A glutamate in a surface loop marks this site on an archaeal flavin reductase-like domain-containing protein, next to a helical patch of hydrophobic side chains and lysines. The binder is a 68-residue minibinder. All structures and outcomes described here are model predictions, untested in the laboratory.

Target: MKTINVKSEEFYTLIFPCKTFLLTVGGNIITVSWLMPVSKNPPILVTSIKPQRHSYKLLRKYMDFVVNVPPMDYLDDVFKCGVISGREVDKFKVTGFTKGKARKVNSCIINECIAFIECKVRDFIKAGDHDLVLGDVIECYVKEGYYSNGIYVLGKAKPIFHLGGNKFTTTVDYVKEAKA

Starting binder: QKLTLDEALDIVRANYKDVTVNSDESNKDDPLRLIFGKDKDDDLWFFLFIQEKDGLKTYIRKVTGIRQ

This is the structural model for those sequences.
């Protein structure tokens, strides 16, 4: 079987496609694709953030954040948030995103997103050139019509998945039930 | 005193000759311009210009993906 090599530092591109989220903290936005659930009880998620990022300093300061789920229609603004530093600009001023009020945490939500996971920072764990940021899930909700029977309505939700670089994709509407 | 899109493009073209600019209008009413371009190796570049009272701030780098 013929194979091609991938550089070890690019291994994450073989884990992609990964769902893309927007984290809000302290009035800033950061785009993440390295985020996963780690515990159901208690509910905990993790994301990987480089300590040099402006949002990392805000996470240390405010100790809460919101995970916002953006729709594909906002792809260009999602990408902008991932390449610009909030140290230089107010990302709400250079995107179509507007601030909404979260229910349980001080960080805002992004009104244009379809789902929201409100978190308190649980811990920071060093992992090479990034820290793992653990978040306790305090509140989670989704806009009516985008979620039914425990899953997203894919034809309406149109989630963003990262492929690498500036390349992204979304899902087809097809949902297949596995047979056991 | 706002930096126009044409002025920002002139700065990019004068200093980054290997980059072909695909202009992007980020904020018409603010003293900033955000420009993306590609170099000859198809690598994406990001240029941010912020016009302040004291002068022009510039932020320029090659974009390899989202900065998480």
């Amino acid at each position: 079987m013929k194979t091609i090599n991938v550089k070890s530092e690019e291994f994450y591109t073989l884990i992609f496609p990964c769902k893309t989220f927007l984290l809000t903290v302290g009035g800033n936005i950061i785009t993440v694709s390295w985020l996963m659930p780690v515990s159901k009880n208690p509910p905990i998620l993790v994301t990987s953030i480089k300590p040099q990022r402006h949002s990392y300093k805000l996470l240390r300061k405010y100790m809460d954040f919101v995970v916002n789920v953006p729709p594909m229609d906002y792809l260009d603004d999602v990408f902008k948030c991932g390449v610009i530093s909030g140290r230089e600009v107010d990302k709400f001023k250079v995107t179509g995103f507007t601030k909404g009020k979260a229910r349980k945490v001080n960080s805002c939500i992004i009104n244009e997103c379809i789902a929201f996971i409100e978190c308190k920072v649980r811990d920071f764990i060093k992992a090479g050139d990034h820290d793992l940021v653990l978040g306790d899930v305090i509140e989670c909700y989704v806009k009516e019509g985008y979620y039914s029977n425990g899953i997203y309505v894919l034809g309406k939700a149109k989630p963003i998945f990262h492929l690498g670089g500036n390349k992204f994709t979304t899902t087809v509407d097809y949902v297949k039930e596995a047979k056991a | 005193q706002k930096l126009t899109l044409d002025e920002a493009l002139d700065i990019v073209r004068a200093n980054y000759k290997d980059v072909t600019v695909n202009s992007d209008e980020s904020n018409k009413d603010d003293p900033l311009r955000l420009i993306f371009g590609k170099d000859k190796d198809d690598d994406l570049w990001f240029f941010l210009f912020i016009q302040e009272k004291d002068g022009l701030k510039t932020y320029i780098r090659k974009v390899t993906g989202i900065r998480q």

The binder lays strand residues against target F79, V83, I84 and E88, and its C-terminal tail reaches toward target W34 and R53. Mutations always refer to the binder. Each mutant is compared with the template, the best design so far.

I66L alters a tail residue that rests against target T31, V32, F79, G82 and H162. It is predicted to be neutral and is not kept. Leucine retains these contacts except V32, so either isomer seems to fit.

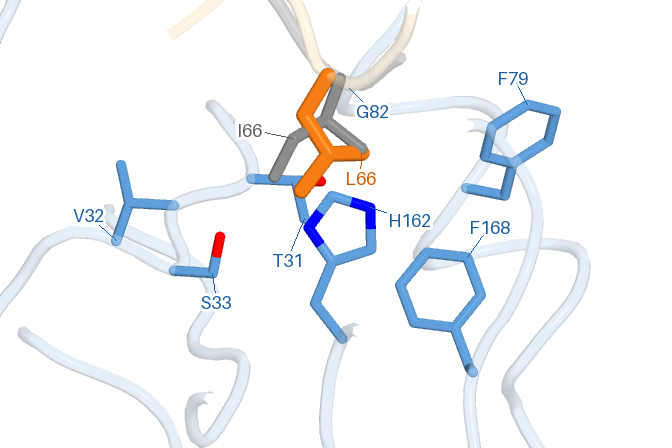
I66L near target T31, F79, G82 and H162, with the old side chain gray, the new one orange and target residues blue. Only one of the repeated predictions is pictured each time, with dashes for its possible hydrogen bonds; only those that persist from model to model count as bonds in the text.

In F46L+Y59Q+Q68H, F46 originally touches target I84, Y59 touches E88, and Q68 hydrogen-bonds to target S33, W34, T47, S48 and K50. The calculation is indifferent, and the template stays. L46 and Q59 only graze the target, while H68 lies against target F16 and W34. The glutamine's hydrogen bonds may matter less than they appear to.

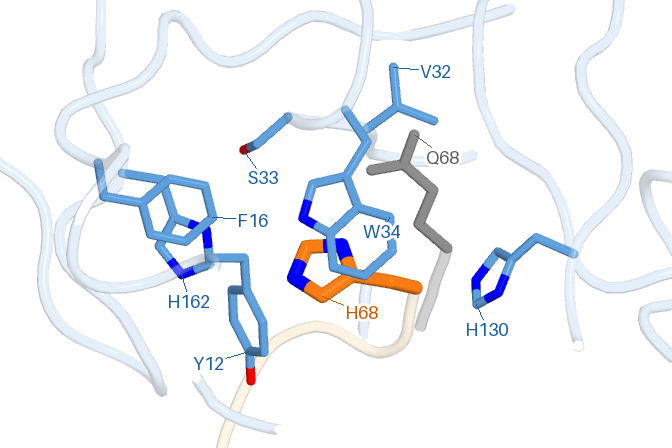
Q68H near target F16 and W34.

V63W replaces a loop valine that brushes target F79 and V83. The mutant is disfavored by the calculation, which cannot place it reliably. The indole may be too bulky here.

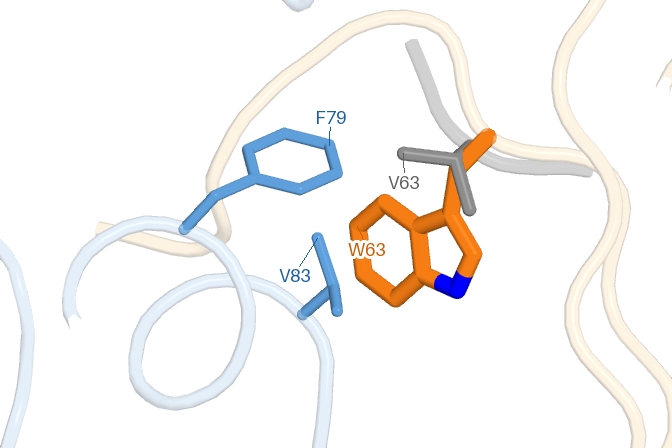
V63W near target F79 and V83.

E52K reverses the charge of a strand residue with no stable target contact. The modelled interaction gets much stronger, and the mutant becomes the template. K52 has no stable partner either, but binder N22 now hydrogen-bonds to target K80, D24 meets target K93, and L34 takes over target V94 from L32. Less repulsion from target E88 is a plausible cause, though no direct contact shows it.

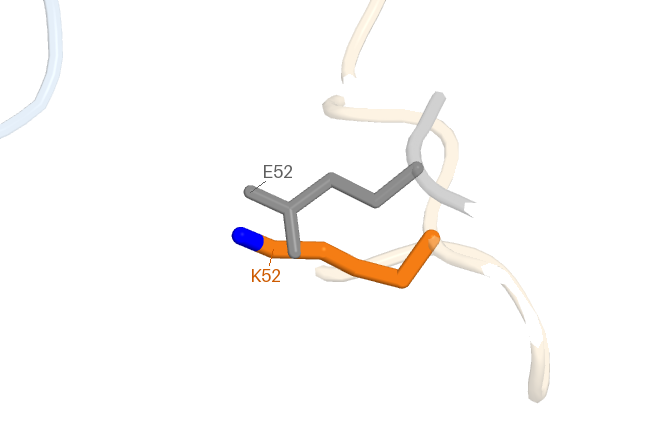
E52K, with no target residue near enough to draw.

D24E+Y59K+Q68T changes the contact with target K93, a tyrosine now hydrogen-bonded to target E88, and the tail's polar network, respectively. The predicted effect is neutral, and the template stands. E24 still meets K93, K59 has no lasting partner, and T68 makes only glancing contacts. New hydrogen bonds from binder N27 to the target backbone at G86 to E88 may offset the losses.

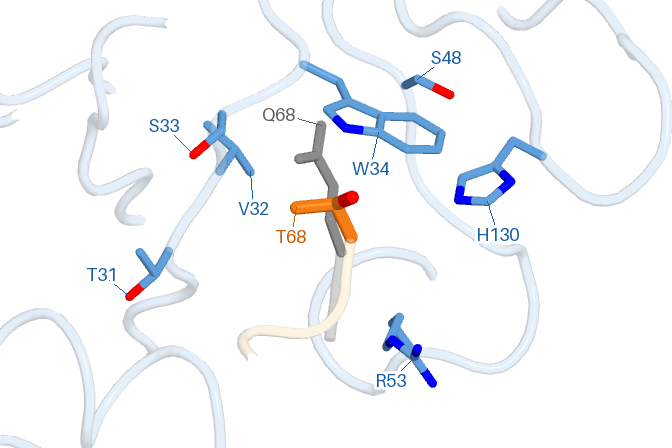
Q68T near target W34, R53 and H130.

F46M+V63F alters residues lying on target V83 and I84, and on F79 and V83, respectively. The pair is predicted to be deleterious. Both keep their partners and F63 also reaches target G165 and N166, but the binder's N22, D24 and L34 lose their contacts with target K80, K93 and V94. A larger residue at 63 may shift the sheet.

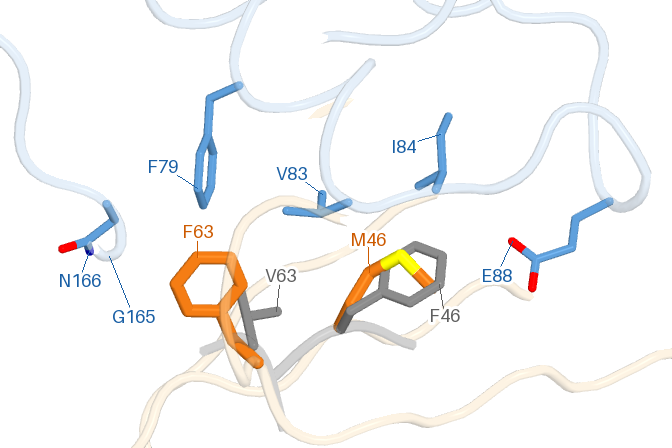
V63F and F46M near target F79, V83, I84 and N166.

N22H+Y59R+R61E replaces residues that hydrogen-bond to target K80, E88 and the V83 backbone, in that order. The modelled interaction weakens. R59 forms a salt bridge with E88 but sits near the like-charged target R87, H22 merely grazes target V94, and E61 disengages. Lost hydrogen bonds and added negative charge could each contribute.

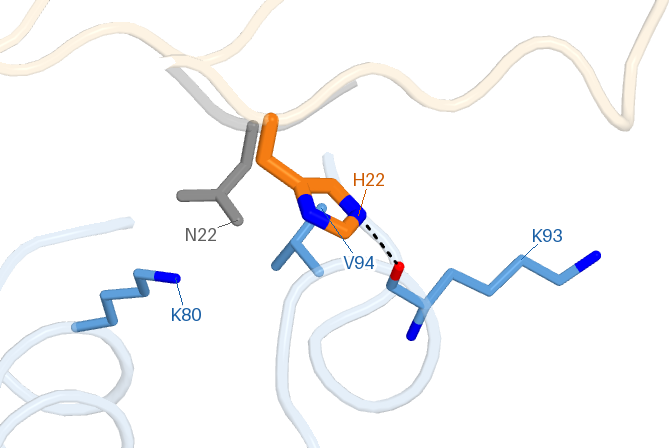
N22H near target K80, K93 and V94.

In I50A+Y59N+V63L, the first two positions contact target E88 and the third touches F79 and V83. The calculation disfavors the combination. N59 keeps the hydrogen bond and L63 keeps the valine's partners, but A50 no longer reaches E88, and binder K57 loses its salt bridge to it. I50 may help hold that arrangement together.

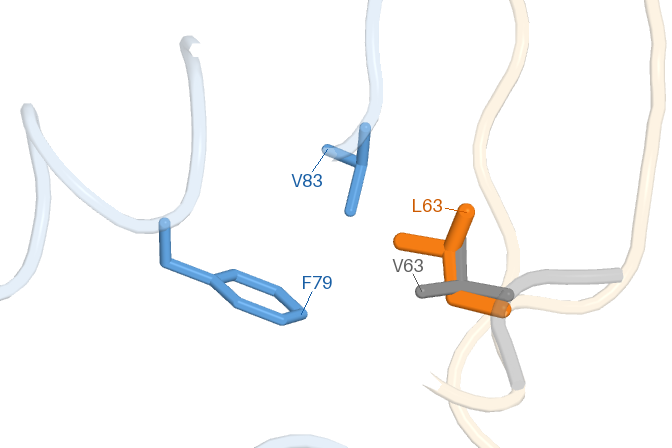
V63L near target F79 and V83.

F46Y+K57I+V63A alters the ring on target V83 and I84, the lysine paired with E88, and the valine on F79 and V83. It is predicted to be strongly deleterious, and no dependable binding geometry emerges. Losing the salt bridge and shrinking the valine are possible causes, but the mutations cannot be separated.

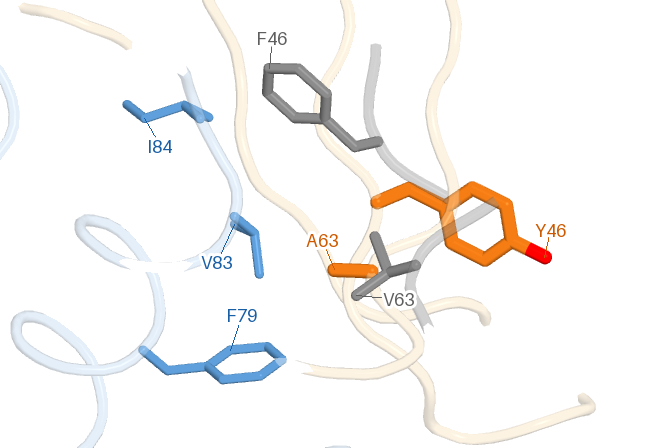
V63A and F46Y near target F79, V83 and I84.

N22T+L34V changes the hydrogen-bond partner of target K80 and a leucine touching K80, I84 and V94. The calculation favors this mutant, which becomes the template. T22 keeps the hydrogen bond and adds contact with V94, while V34 stays on I84 and V94 but leaves K80. Both β-branched residues suit strands, which may contribute.

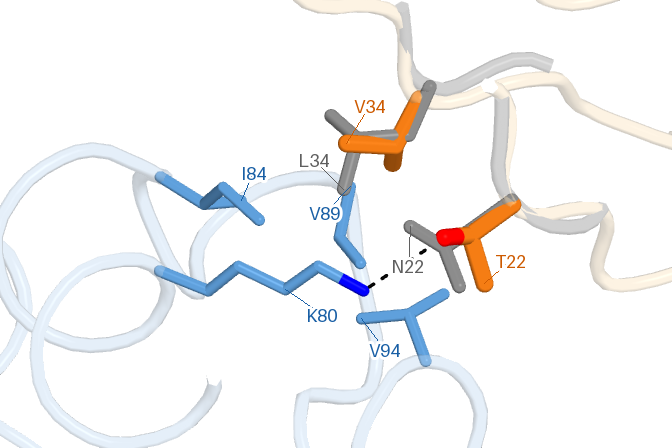
L34V and N22T near target K80, I84 and V94.

F46H+I66A replaces the ring on target V83 and I84 and the isoleucine lodged among T31, V32, F79, G82 and H162. The modelled interaction gets much weaker, and the binder's placement becomes uncertain. Both mutations reduce hydrophobic surface, which probably costs packing at one or both positions.

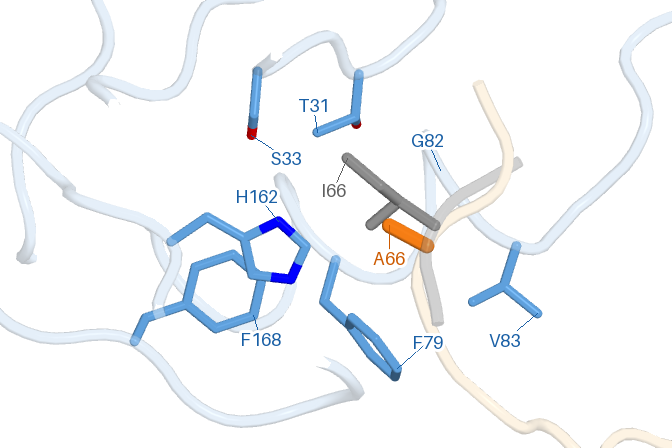
I66A near target T31, F79, G82 and H162.

I50A+Y59W alters neighbors of target E88, one packed against it and the other also hydrogen-bonded. The pair is strongly disfavored by the calculation. W59 touches E88 without the hydrogen bond, A50 falls short, and binder K57 again loses its salt bridge. That loss accompanies both I50A mutants, suggesting a supporting role for the isoleucine.

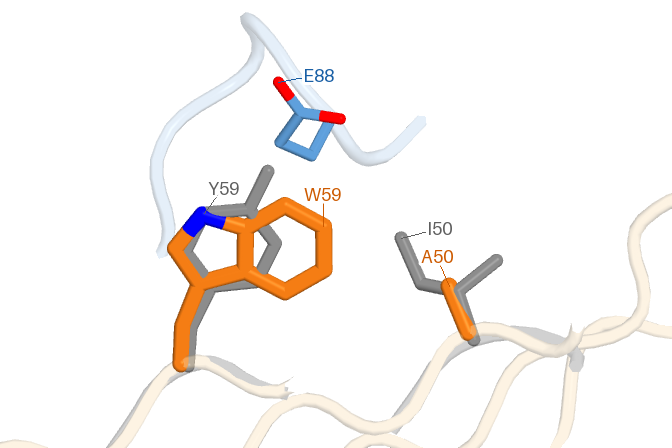
Y59W and I50A near target E88.

In L32Y+Y59W+R67N, L32 originally skims target E88, V89 and V94, Y59 bonds to E88, and R67 lies along target R53 and V83. The prediction is strongly deleterious. Y32 packs more closely and bonds to the target D90 backbone, but W59 disengages, N67 leaves V83, and binder T22 and D24 lose their partners. The larger ring at 32 may displace their strand, although nothing isolates its effect.

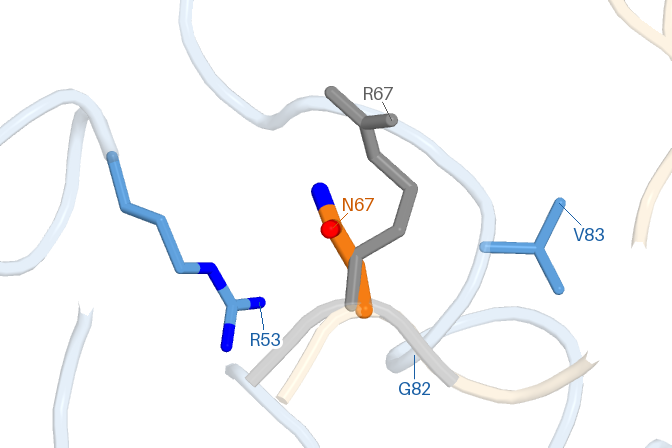
R67N near target R53, G82 and V83.

T22Q lengthens the residue that bonds to target K80 and touches V94. The modelled interaction is essentially unchanged, so threonine stays. Q22 keeps only the V94 contact, while binder V34 gains target V89 and F36 gains I84. The K80 hydrogen bond thus appears replaceable.

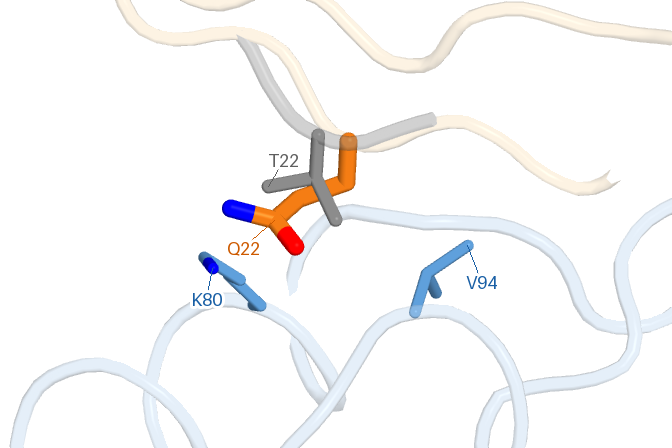
T22Q near target K80 and V94.

L32R puts a charge in place of the leucine skimming target E88, V89 and V94. It is predicted to be deleterious. R32 forms a salt bridge with E88 and bonds to its backbone, so the new contacts do not account for the result. Bulk, or the cost of desolvating arginine beside the valines, may be responsible.

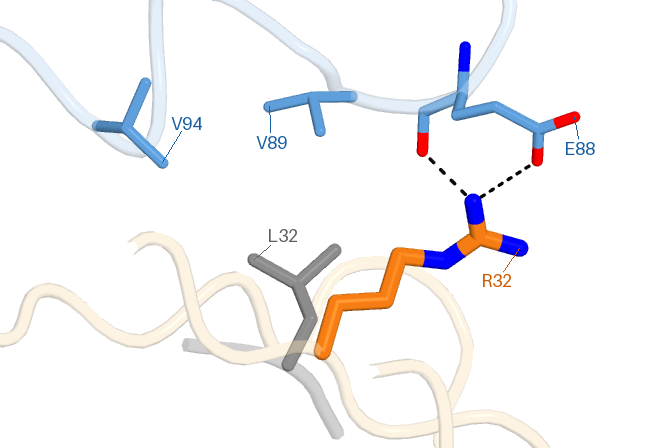
L32R near target E88, V89 and V94.

D30K+D41N+F46Y replaces two loop aspartates lacking stable target contacts, along with the ring on target V83 and I84. The mutant is predicted to be beneficial and becomes the template. K30 forms a salt bridge with target E88, N41 stays unengaged, Y46 keeps the ring's partners, and binder F36 gains I84. The charge changes may drive the gain, though none is tested alone. Tyrosine is evidently tolerated at 46, which points to K57I or V63A in the earlier F46Y mutant.

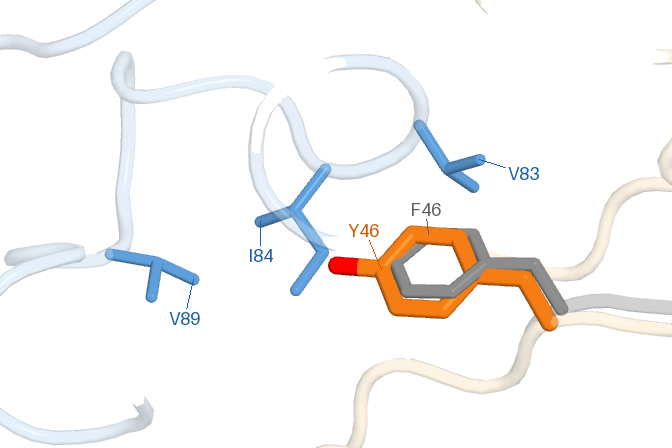
F46Y near target V83, I84 and V89.

K57M+Q68Y changes a salt-bridge partner of target E88 and the terminal residue, which in this template touches target W34 and bonds through its backbone to H130. The calculation strongly disfavors the pair. Y68 packs widely and hydrogen-bonds to target S33 and H162, but M57 disengages, and binder K30 also loses E88. As with K57I, the missing charge is a likely contributor, though the tyrosine may also pull the binder out of position.

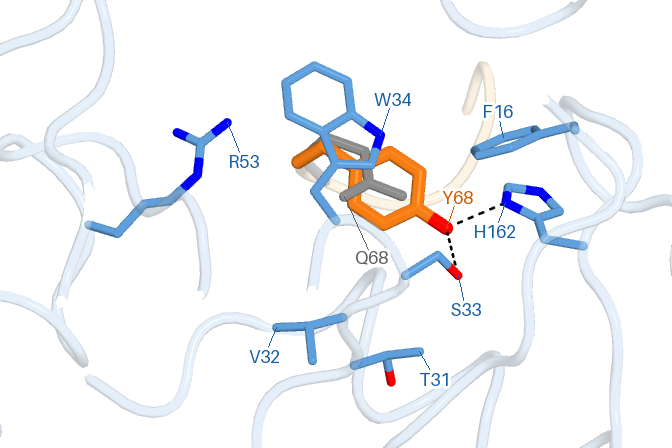
Q68Y near target F16, S33, W34 and H162.

R33Q neutralizes a strand residue that has no persistent target contact. The modelled interaction becomes much weaker. Q33 has no partner either, yet binder T22 and D24 lose target K80, V94 and K93. The arginine may act indirectly, through the binder's fold or net charge, but the contacts leave the cause open.

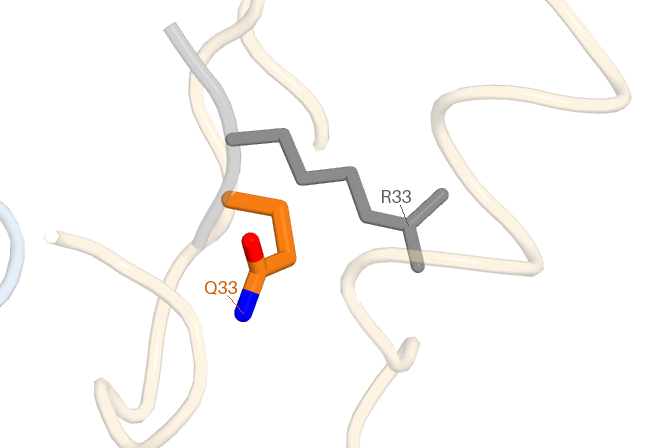
R33Q, with the old binder overlaid on the new pose and no target residue near enough to draw.

The best design carries N22T+D30K+L34V+D41N+F46Y+E52K. The calculation strongly favors it over the starting binder and models its interface with confidence.

Final binder: QKLTLDEALDIVRANYKDVTVTSDESNKDKPLRVIFGKDKNDDLWYFLFIQKKDGLKTYIRKVTGIRQ

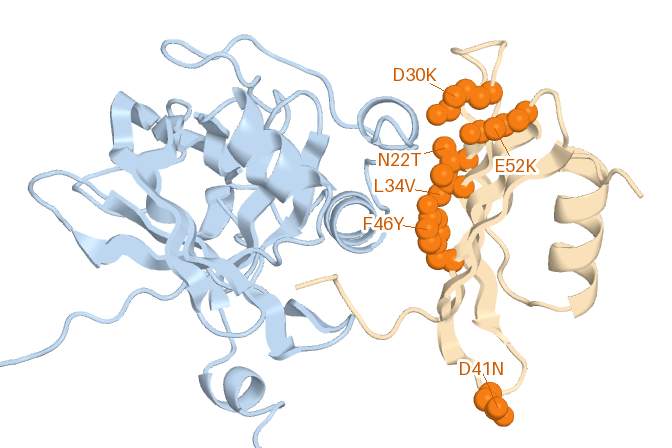
The final complex, with the target pale blue, the binder pale orange and the side chains that differ from the start as orange spheres.

The predictions favor lysines around target E88, which pairs with binder K30, K52 and K57 in the final model, with I50 packed alongside. Placement matters, since arginine at 32 forms a salt bridge and is still disfavored. They also favor a hydrophobic face over target F79, V83, I84, V89 and V94, made of binder L32, V34, F36, L44, L48, phenylalanine or tyrosine at 46, and valine at 63. Binder R61 bonds to the target V83 backbone, and threonine or glutamine suits position 22 near target K80 and V94.

In the tail, the calculation accepts isoleucine or leucine at 66 against target F79 and H162, beside R67 on target R53 and V83, while position 68 tolerates histidine or threonine in multiple mutants. Bulky replacements at 32 and 63 and loss of the noncontacting R33 are best avoided. So, on evidence from combined mutations only, are alanine at 50, 63 or 66, tryptophan at 59, and removal of the K57 or R61 charge.